# An antibody Fv against EthD: side chains at the interface

How does an antibody hold a surface that is greasy in the middle and polar at the edges? At this site on EthD, an ethyl tert-butyl ether degradation protein from Hypocreomycetidae, helices and a strand present aromatic and aliphatic side chains, with charged groups nearby. A binder has to cover the nonpolar surface without stranding polar atoms away from water.

The target sequence, possibly one domain of the full protein: MTTTVTVSYESGPKFDIDYYVTKHFAIVEEKWGPLGLLSWEVLQFDEGQQYQVQAILRWKSTEAFEAASANPVTQEVIADVANFTTAKPIFIKGKSAGASSAKL

The starting Fv: VH: QVQLQQPGAELVKPGASVKLSCKASGYDFDYYFMHWVKQRPGRGLEWIGRIIEIFGVTKYNEKFKSKATLTVDKPSSTAYMQLSSLTSEDSAVYYCARGNNENFAGMDYWGQGTTVTVSS VL: QAVVTQESALTTSPGETVTLTCRSSTGAVTDDNGPNWVQEKPDHLFTGLIGGTSNRFPGVPARFSGSLIGNKAALTITGAQTEDEAIYFCALKYNGVWVFGGGTKLTVL

Here is the predicted structure of the unmutated complex.
Amino acid sequence: MTTTVTVSYESGPKFDIDYYVTKHFAIVEEKWGPLGLLSWEVLQFDEGQQYQVQAILRWKSTEAFEAASANPVTQEVIADVANFTTAKPIFIKGKSAGASSAKL
Amino acid sequence: QVQLQQPGAELVKPGASVKLSCKASGYDFDYYFMHWVKQRPGRGLEWIGRIIEIFGVTKYNEKFKSKATLTVDKPSSTAYMQLSSLTSEDSAVYYCARGNNENFAGMDYWGQGTTVTVSS
Amino acid sequence: QAVVTQESALTTSPGETVTLTCRSSTGAVTDDNGPNWVQEKPDHLFTGLIGGTSNRFPGVPARFSGSLIGNKAALTITGAQTEDEAIYFCALKYNGVWVFGGGTKLTVL
Repeated sequence: MTTTVTVSYESGPKFDIDYYVTKHFAIVEEKWGPLGLLSWEVLQFDEGQQYQVQAILRWKSTEAFEAASANPVTQEVIADVANFTTAKPIFIKGKSAGASSAKL
Repeated sequence: QVQLQQPGAELVKPGASVKLSCKASGYDFDYYFMHWVKQRPGRGLEWIGRIIEIFGVTKYNEKFKSKATLTVDKPSSTAYMQLSSLTSEDSAVYYCARGNNENFAGMDYWGQGTTVTVSS
Repeated sequence: QAVVTQESALTTSPGETVTLTCRSSTGAVTDDNGPNWVQEKPDHLFTGLIGGTSNRFPGVPARFSGSLIGNKAALTITGAQTEDEAIYFCALKYNGVWVFGGGTKLTVL
């Protein structure tokens, strides 16, 4: 069963969005793709909000994400955060509780 | 300079719960693991579990899965272990120990331990 | 239900080389078990020495080294000192679950 992990960054600190979307996510795909990461999407929020950026990560299973979190290659993903922000990533795991099957 | 500060003692009644704290300083709390270990006299050390602080991901020794709950409070750099439904078998010294996140290579810095006494 | 076994006690002298071992009931110890060596001194003073088989933690004296010897993890103290008198635990991980050995009391006379 697939699981979703959001990664949020608080507003205030500088955030290099171009590095994040291109260079950081190249590393994420290289390191976490083989471990069960299926897809990602990055949202850049409007000014004045509590959070400025959020990544939405789809994993093939909760077990895959938890194994990846303990894998030594994950240190390389986490260490790269300093290259685009001083904000700390906030990871929240969830399951889909509902979705529309058609446009509204 | 790395320090893990734990309260020295907790006296609790059977059937109650206790929440043990471990306040970290001298390093970037979010980028490490926190392990919890039980020591009883003559019984050696038992690993209870660990939490990967940045992800909130836990792993438990099966023996302790229904006994212990591991959490963190990142703003205060504090790890917690709640022990539930206490019995005399839970009387022990409980340590927190930092995981070295280089290759996830075990426990490097240890707290001084909290002595939990479960008495009627 | 792995059992991790260590010598219960060893005696050495200052300047001597001593090796402590750590055996797994499930088979040969490998790097996948991530052997971790921890020193206990009085009063409940625990210090990590070695992780990941051979990686010495920062600040640990160079006389401590970790390895795999035969089917066991090993902690070698090259040139033991009187302050090395302590109890030494090894821990091995099995699919992310750690198991401690019973500890070796090292006496330095």

All structures and outcomes here are computed, so each verdict comes from a modelled interface and none from an experiment. Binder residues carry H: or L: for the heavy or light chain and are numbered sequentially along each chain. Target residues have no prefix. Each mutant is made from, and compared with, the working design, meaning the best one so far.

In the starting model, H:Phe55 of CDR-H2 sits in a pocket lined by Trp32, Phe65, Ser69, Thr74, Ile78 and Phe91. Beside it, H:Ile52 touches Ser69 and Ala70, H:Ile54 touches Ile78 and Phe91, and H:Val57 touches Phe65 and Glu66. In CDR-H1, H:Asp28 and H:Asp30 form salt bridges with Lys88, and H:Tyr31 leans on Ile78. H:Phe104 of CDR-H3 covers Ala70, Asn71 and Pro72.

## Around Lys88 and the pocket

We begin with glutamate in place of H:Asp28 and tryptophan in place of H:Phe55. With these swaps applied, predicted binding is greatly reduced. The mutant has no reliable placement on the target, so we can reason only from the old contacts. Glutamate keeps the charge that paired with Lys88 but holds it farther out, while tryptophan's double ring may crowd a pocket that phenylalanine already fills. Either could be responsible.

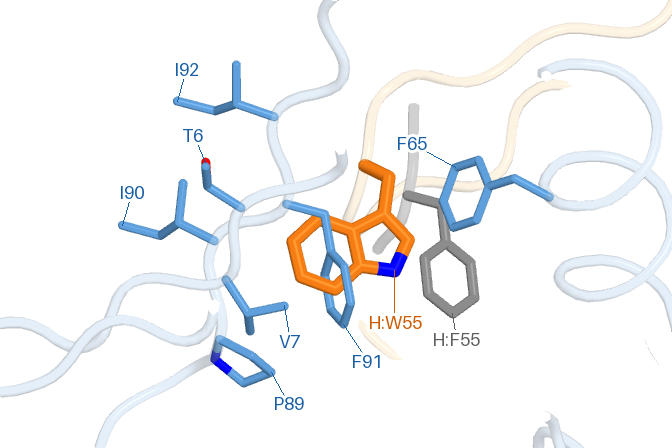
Tryptophan in place of H:Phe55, laid onto the earlier pose near Phe65, Pro89 and Phe91, with the old side chain gray, the new one orange and target residues blue. Only one of the repeated predictions is pictured each time, with dashes for its possible hydrogen bonds; a bond that most other predictions lack is treated as absent in the text.

Swap in serine for H:Asp28, again with tryptophan for H:Phe55, and the Fv is expected to end up a much weaker binder. Its position on the target is again uncertain. Serine cannot form the salt bridge to Lys88. The tryptophan shared by both mutants is a natural suspect, but each also alters H:Asp28, so the effects cannot be separated.

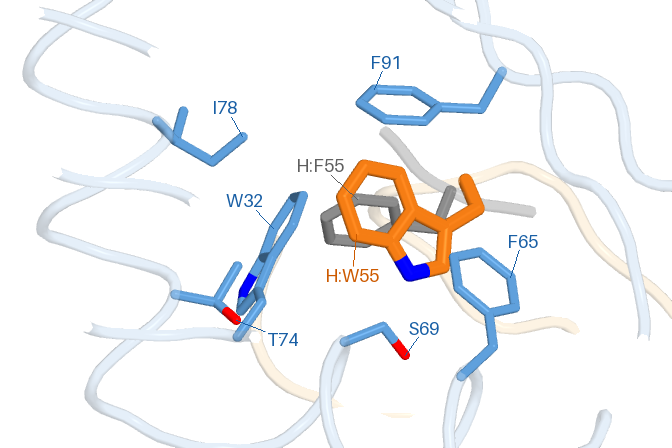
Tryptophan in place of H:Phe55, with Trp32, Phe65, Ser69, Thr74, Ile78 and Phe91.

In terms of predicted binding, lysine in place of H:Asp28 together with tyrosine in place of H:Asn103 makes the Fv far inferior to the working design. No dependable complex emerges. Lysine puts a positive charge where an acid paired with Lys88, which invites repulsion. Tyrosine adds a bulky ring in CDR-H3, where asparagine only grazed Pro72, and that may contribute too.

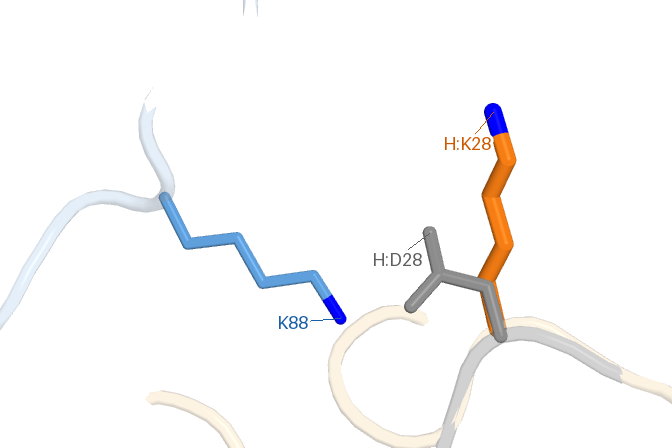
Lysine in place of H:Asp28, laid onto the earlier pose beside Lys88.

With leucine in place of H:Phe55 as the only swap, modelled binding falls sharply. The Fv no longer settles in a trustworthy position, and this time we can assign the loss to one residue. Leucine is hydrophobic, but it is smaller than phenylalanine and lacks its flat face. It probably cannot span the space between Trp32, Phe65 and Phe91, which suggests that the pocket selects for shape as well as greasiness.

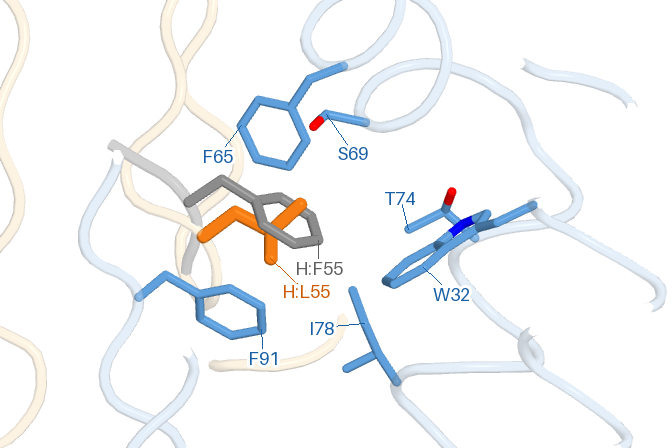
Leucine in place of H:Phe55, among Trp32, Phe65, Ser69, Thr74, Ile78 and Phe91.

## The aromatic positions of CDR-H2 and CDR-H3

Swap in tyrosine for H:Phe104 and we get a stronger predicted binder. Where phenylalanine touched Ala70, Asn71 and Pro72, tyrosine rests on Pro72 alone, and H:Val57 also loses touch with Phe65. These contacts do not explain the gain. Aromatic rings stack well on proline, and a hydroxyl may suit a partly exposed position, but that is conjecture. H:Tyr104 joins the working design.

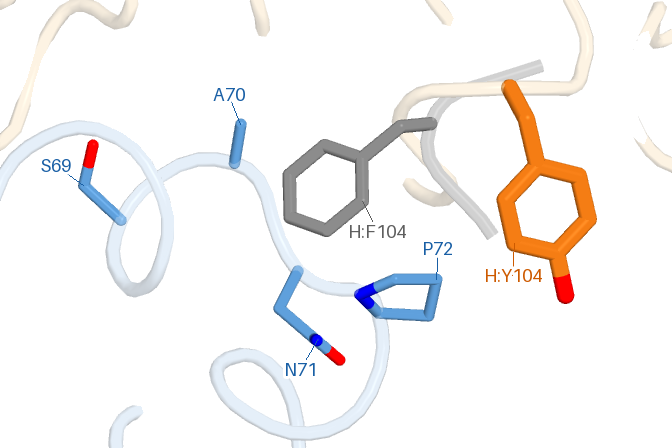
Tyrosine in place of H:Phe104, beside Ser69, Ala70, Asn71 and Pro72.

Lysine in place of H:Phe55 makes the Fv far inferior to the working design in predicted binding. The model cannot place it with any assurance. The ring that met Trp32, Phe65, Ile78 and Phe91 is now a flexible chain with a charged tip. Burying that tip would mean stripping away its water, with no acidic partner in the pocket lining to compensate.

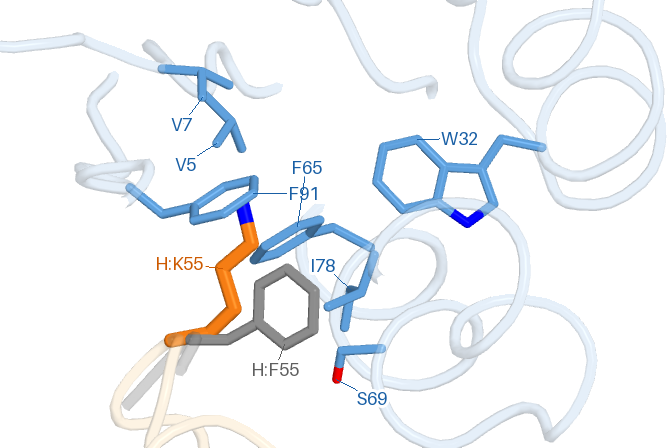
Lysine in place of H:Phe55, laid onto the earlier pose near Trp32, Phe65, Ile78 and Phe91.

With glutamate in place of H:Phe55, binding is again predicted to drop steeply. The bound arrangement is just as uncertain, and a carboxylate is likewise costly to bury. Since both charges and neutral leucine all fare badly, the simplest inference is that the pocket depends on the size and shape of the phenyl ring.

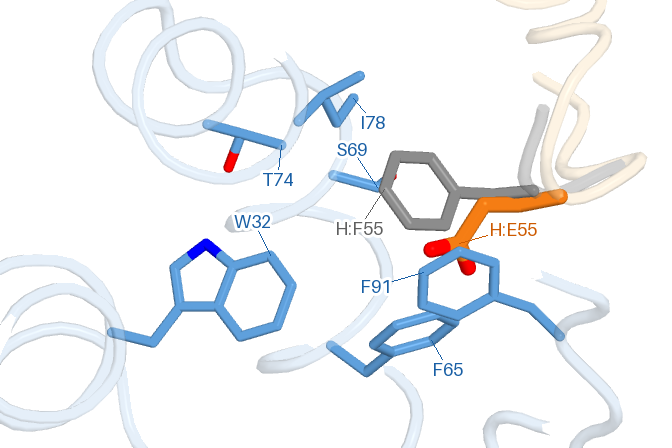
Glutamate in place of H:Phe55, laid onto the earlier pose among Trp32, Phe65, Ser69, Thr74, Ile78 and Phe91.

## CDR-H3 and the neighboring light chain

Swap in serine for H:Asn103 and the Fv is expected to bind about like the working design. Asparagine lies against Ala70 in the current model, whereas the shorter serine has no lasting contact with the target. That touch seems to be worth little. With no gain, H:Asn103 stays.

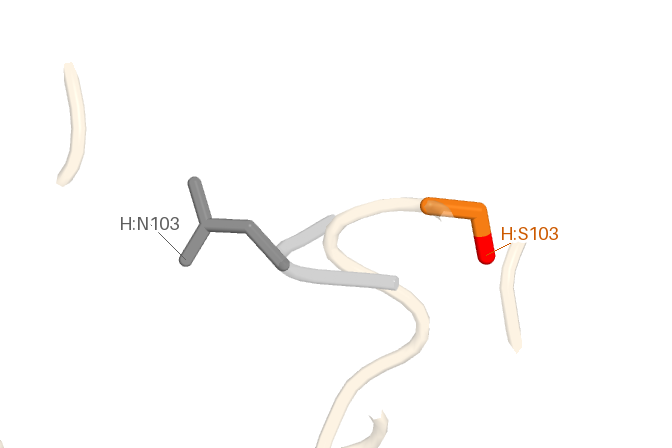
Serine in place of H:Asn103, with the old binder laid onto the new pose and no target residue near enough to draw.

For predicted binding, aspartate in place of L:Gly96 makes the Fv superior to the working design. Glycine at this CDR-L3 position made no persistent contact, and aspartate only brushes Ala70. Elsewhere, however, H:Asn101 gains hydrogen bonds to the backbone of Ala70 and Asn71. The effect may therefore be indirect: replacing a flexible glycine could steady CDR-L3 and help position the adjacent CDR-H3. We carry L:Asp96 forward.

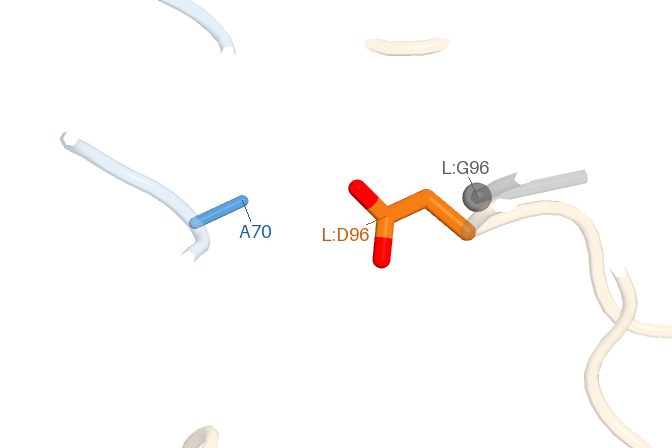
Aspartate in place of L:Gly96, near Ala70.

With aspartate in place of L:Asn95, predicted binding is maintained. Neither side chain engages the target consistently. The two are nearly the same shape, and an extra negative charge here brings no evident benefit, so L:Asn95 remains.

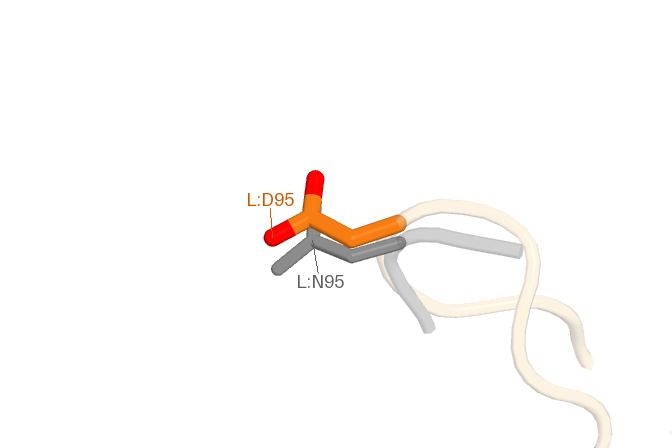
Aspartate in place of L:Asn95, with no target residue close enough to show.

Swap in serine for H:Asn100 and modelled binding ends up much as before. Neither residue holds on to the target, although neighboring H:Asn101 loses its hydrogen bond to the Ala70 backbone. That bond is apparently dispensable, a caution against crediting it for the gain from L:Asp96. The working design is unchanged.

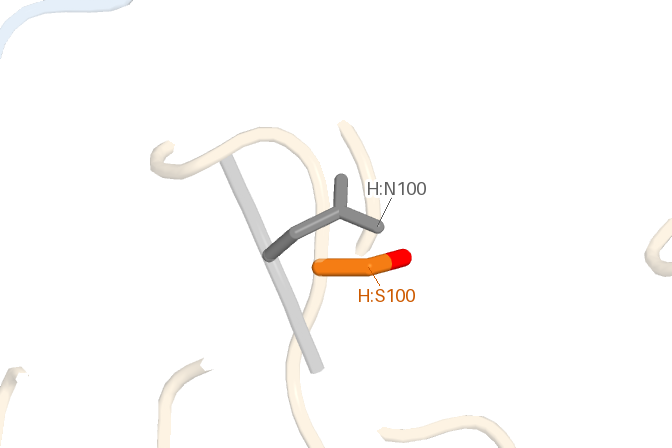
Serine in place of H:Asn100, with no target residue in drawing range.

## The rim of the site

Alanine in place of H:Asp30 makes the Fv inferior to the working design in computed binding. Aspartate lies against Lys88 and forms a salt bridge with it, while alanine's methyl group neither reaches the lysine nor offers it a charge. This single swap suggests that the ion pair contributes, even at the edge of the site where water competes for both partners. We keep H:Asp30.

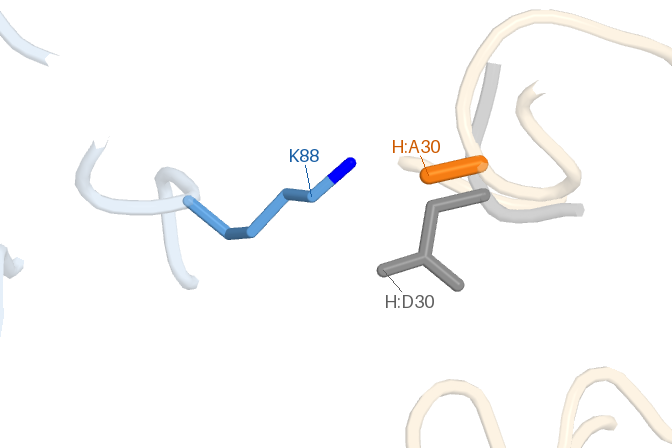
Alanine in place of H:Asp30, opposite Lys88.

With glutamine in place of H:Asn101, binding is predicted to hold level. The hydrogen bonds to the Ala70 and Asn71 backbone give way to light touches on Ser69, Asn71, Pro72 and Gln75. Glutamine carries the same amide on a longer arm, which probably spoils the bonding geometry. Either the new touches compensate or the bonds add little. H:Asn101 stays.

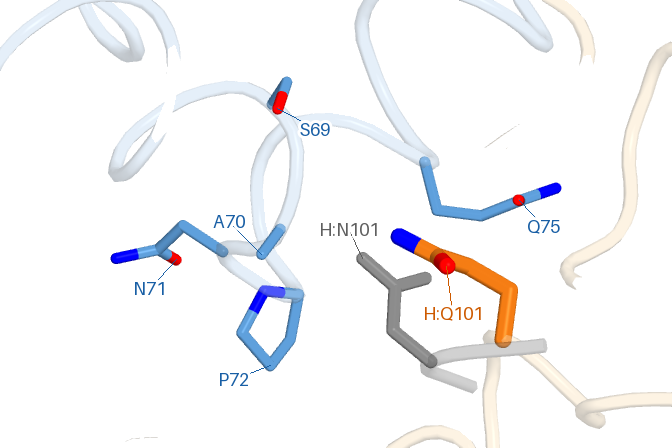
Glutamine in place of H:Asn101, near Ser69, Ala70, Asn71, Pro72 and Gln75.

Swap in tyrosine for H:Phe29 and isoleucine for H:Gly56, and the Fv ends up a stronger predicted binder. Neither old residue had a sustained target contact. H:Tyr29 still has none, and H:Ile56 just reaches Lys93. The larger change is at H:Tyr31, which gains a hydrogen bond to the Ser69 backbone and now lies against Thr74 and Gln75. The swaps may adjust CDR-H1 and CDR-H2 so that this ring seats better, though we cannot credit either alone. Both enter the working design.

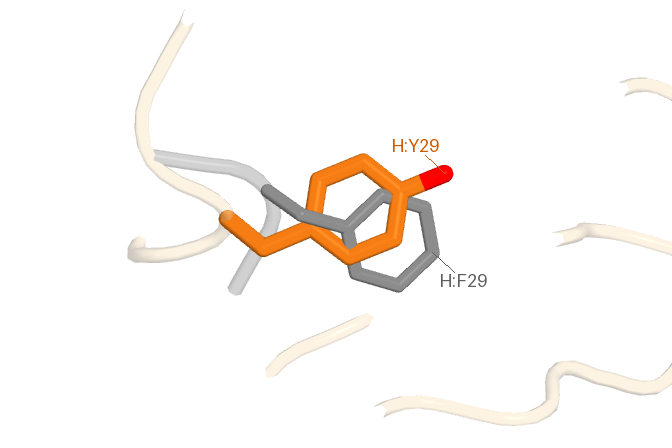
Tyrosine in place of H:Phe29, with no target residue close enough to appear.

Lysine in place of H:Glu102 leaves the Fv on par with the working design in predicted binding. Both residues rest against Gln75. That partner is neutral, and both side chains offer it a run of methylene groups, which may be why reversing the charge matters so little. H:Glu102 is retained.

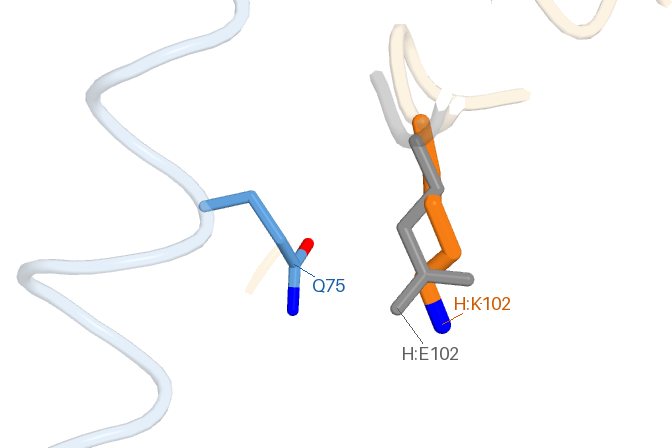
Lysine in place of H:Glu102, beside Gln75.

With glutamine in place of H:Asp30 and leucine in place of H:Val57, expected binding is greatly reduced. Neutral glutamine gives up the salt bridge to Lys88. Leucine keeps valine's contact with Glu66 and adds Phe65, but H:Tyr31 loses its hydrogen bond to Ser69 and its contact with Thr74. The alanine mutant makes the missing charge a likely contributor, and the larger leucine may also nudge the loops out of position. Neither swap is kept.

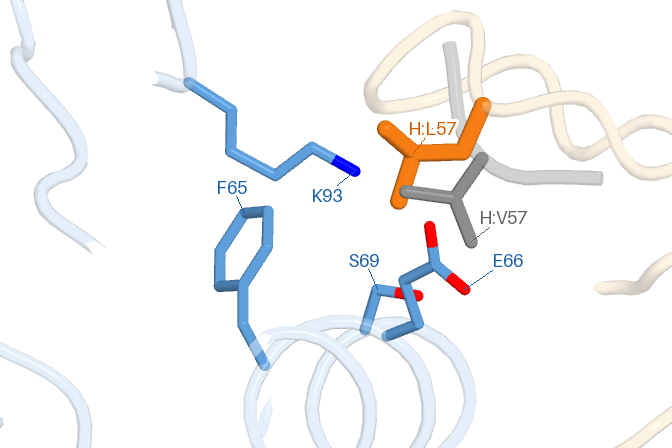
Leucine in place of H:Val57, near Phe65, Glu66, Ser69 and Lys93.

## The interface as a whole

The best design carries H:Tyr29, H:Ile56, H:Tyr104 and L:Asp96. It is predicted to bind far better than the starting Fv, and its interface is modelled with confidence.

Its sequence: VH: QVQLQQPGAELVKPGASVKLSCKASGYDYDYYFMHWVKQRPGRGLEWIGRIIEIFIVTKYNEKFKSKATLTVDKPSSTAYMQLSSLTSEDSAVYYCARGNNENYAGMDYWGQGTTVTVSS VL: QAVVTQESALTTSPGETVTLTCRSSTGAVTDDNGPNWVQEKPDHLFTGLIGGTSNRFPGVPARFSGSLIGNKAALTITGAQTEDEAIYFCALKYNDVWVFGGGTKLTVL

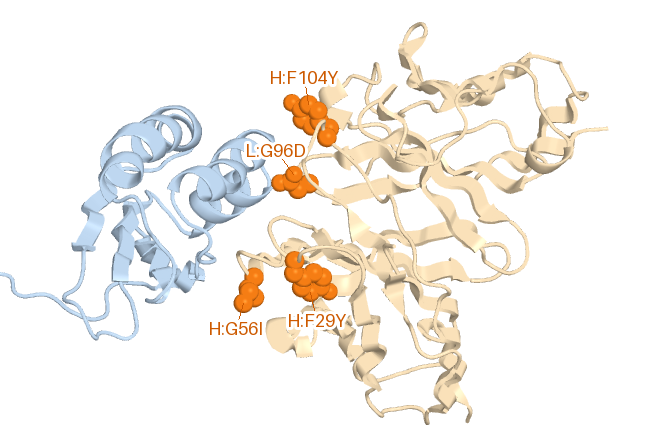
The whole final complex, with the target pale blue, the binder pale orange and side chains that differ from the start as orange spheres.

The predictions favor phenylalanine at H:55, in the pocket formed around Trp32, Phe65, Ile78 and Phe91. The aliphatic H:Ile52, H:Ile54 and H:Val57 flank it, though none was tested alone. At the rim they favor aspartate at H:30, paired with Lys88, and tyrosine over phenylalanine at H:104, against Pro72. H:Tyr31 supplies a ring against Thr74, Gln75 and Ile78 and a hydrogen bond to the Ser69 backbone. L:Asp96 and the pair H:Tyr29 and H:Ile56 are favored despite little direct contact, perhaps because they shape the loops.

There is latitude at H:100 to H:103 and at L:95, where the polar single swaps make little predicted difference. The predictions argue against leucine or a charge at H:55, and against removing the acid at H:30. Tryptophan at H:55 and changes at H:28 also call for caution, although they fare badly only as parts of double mutants and remain untested alone.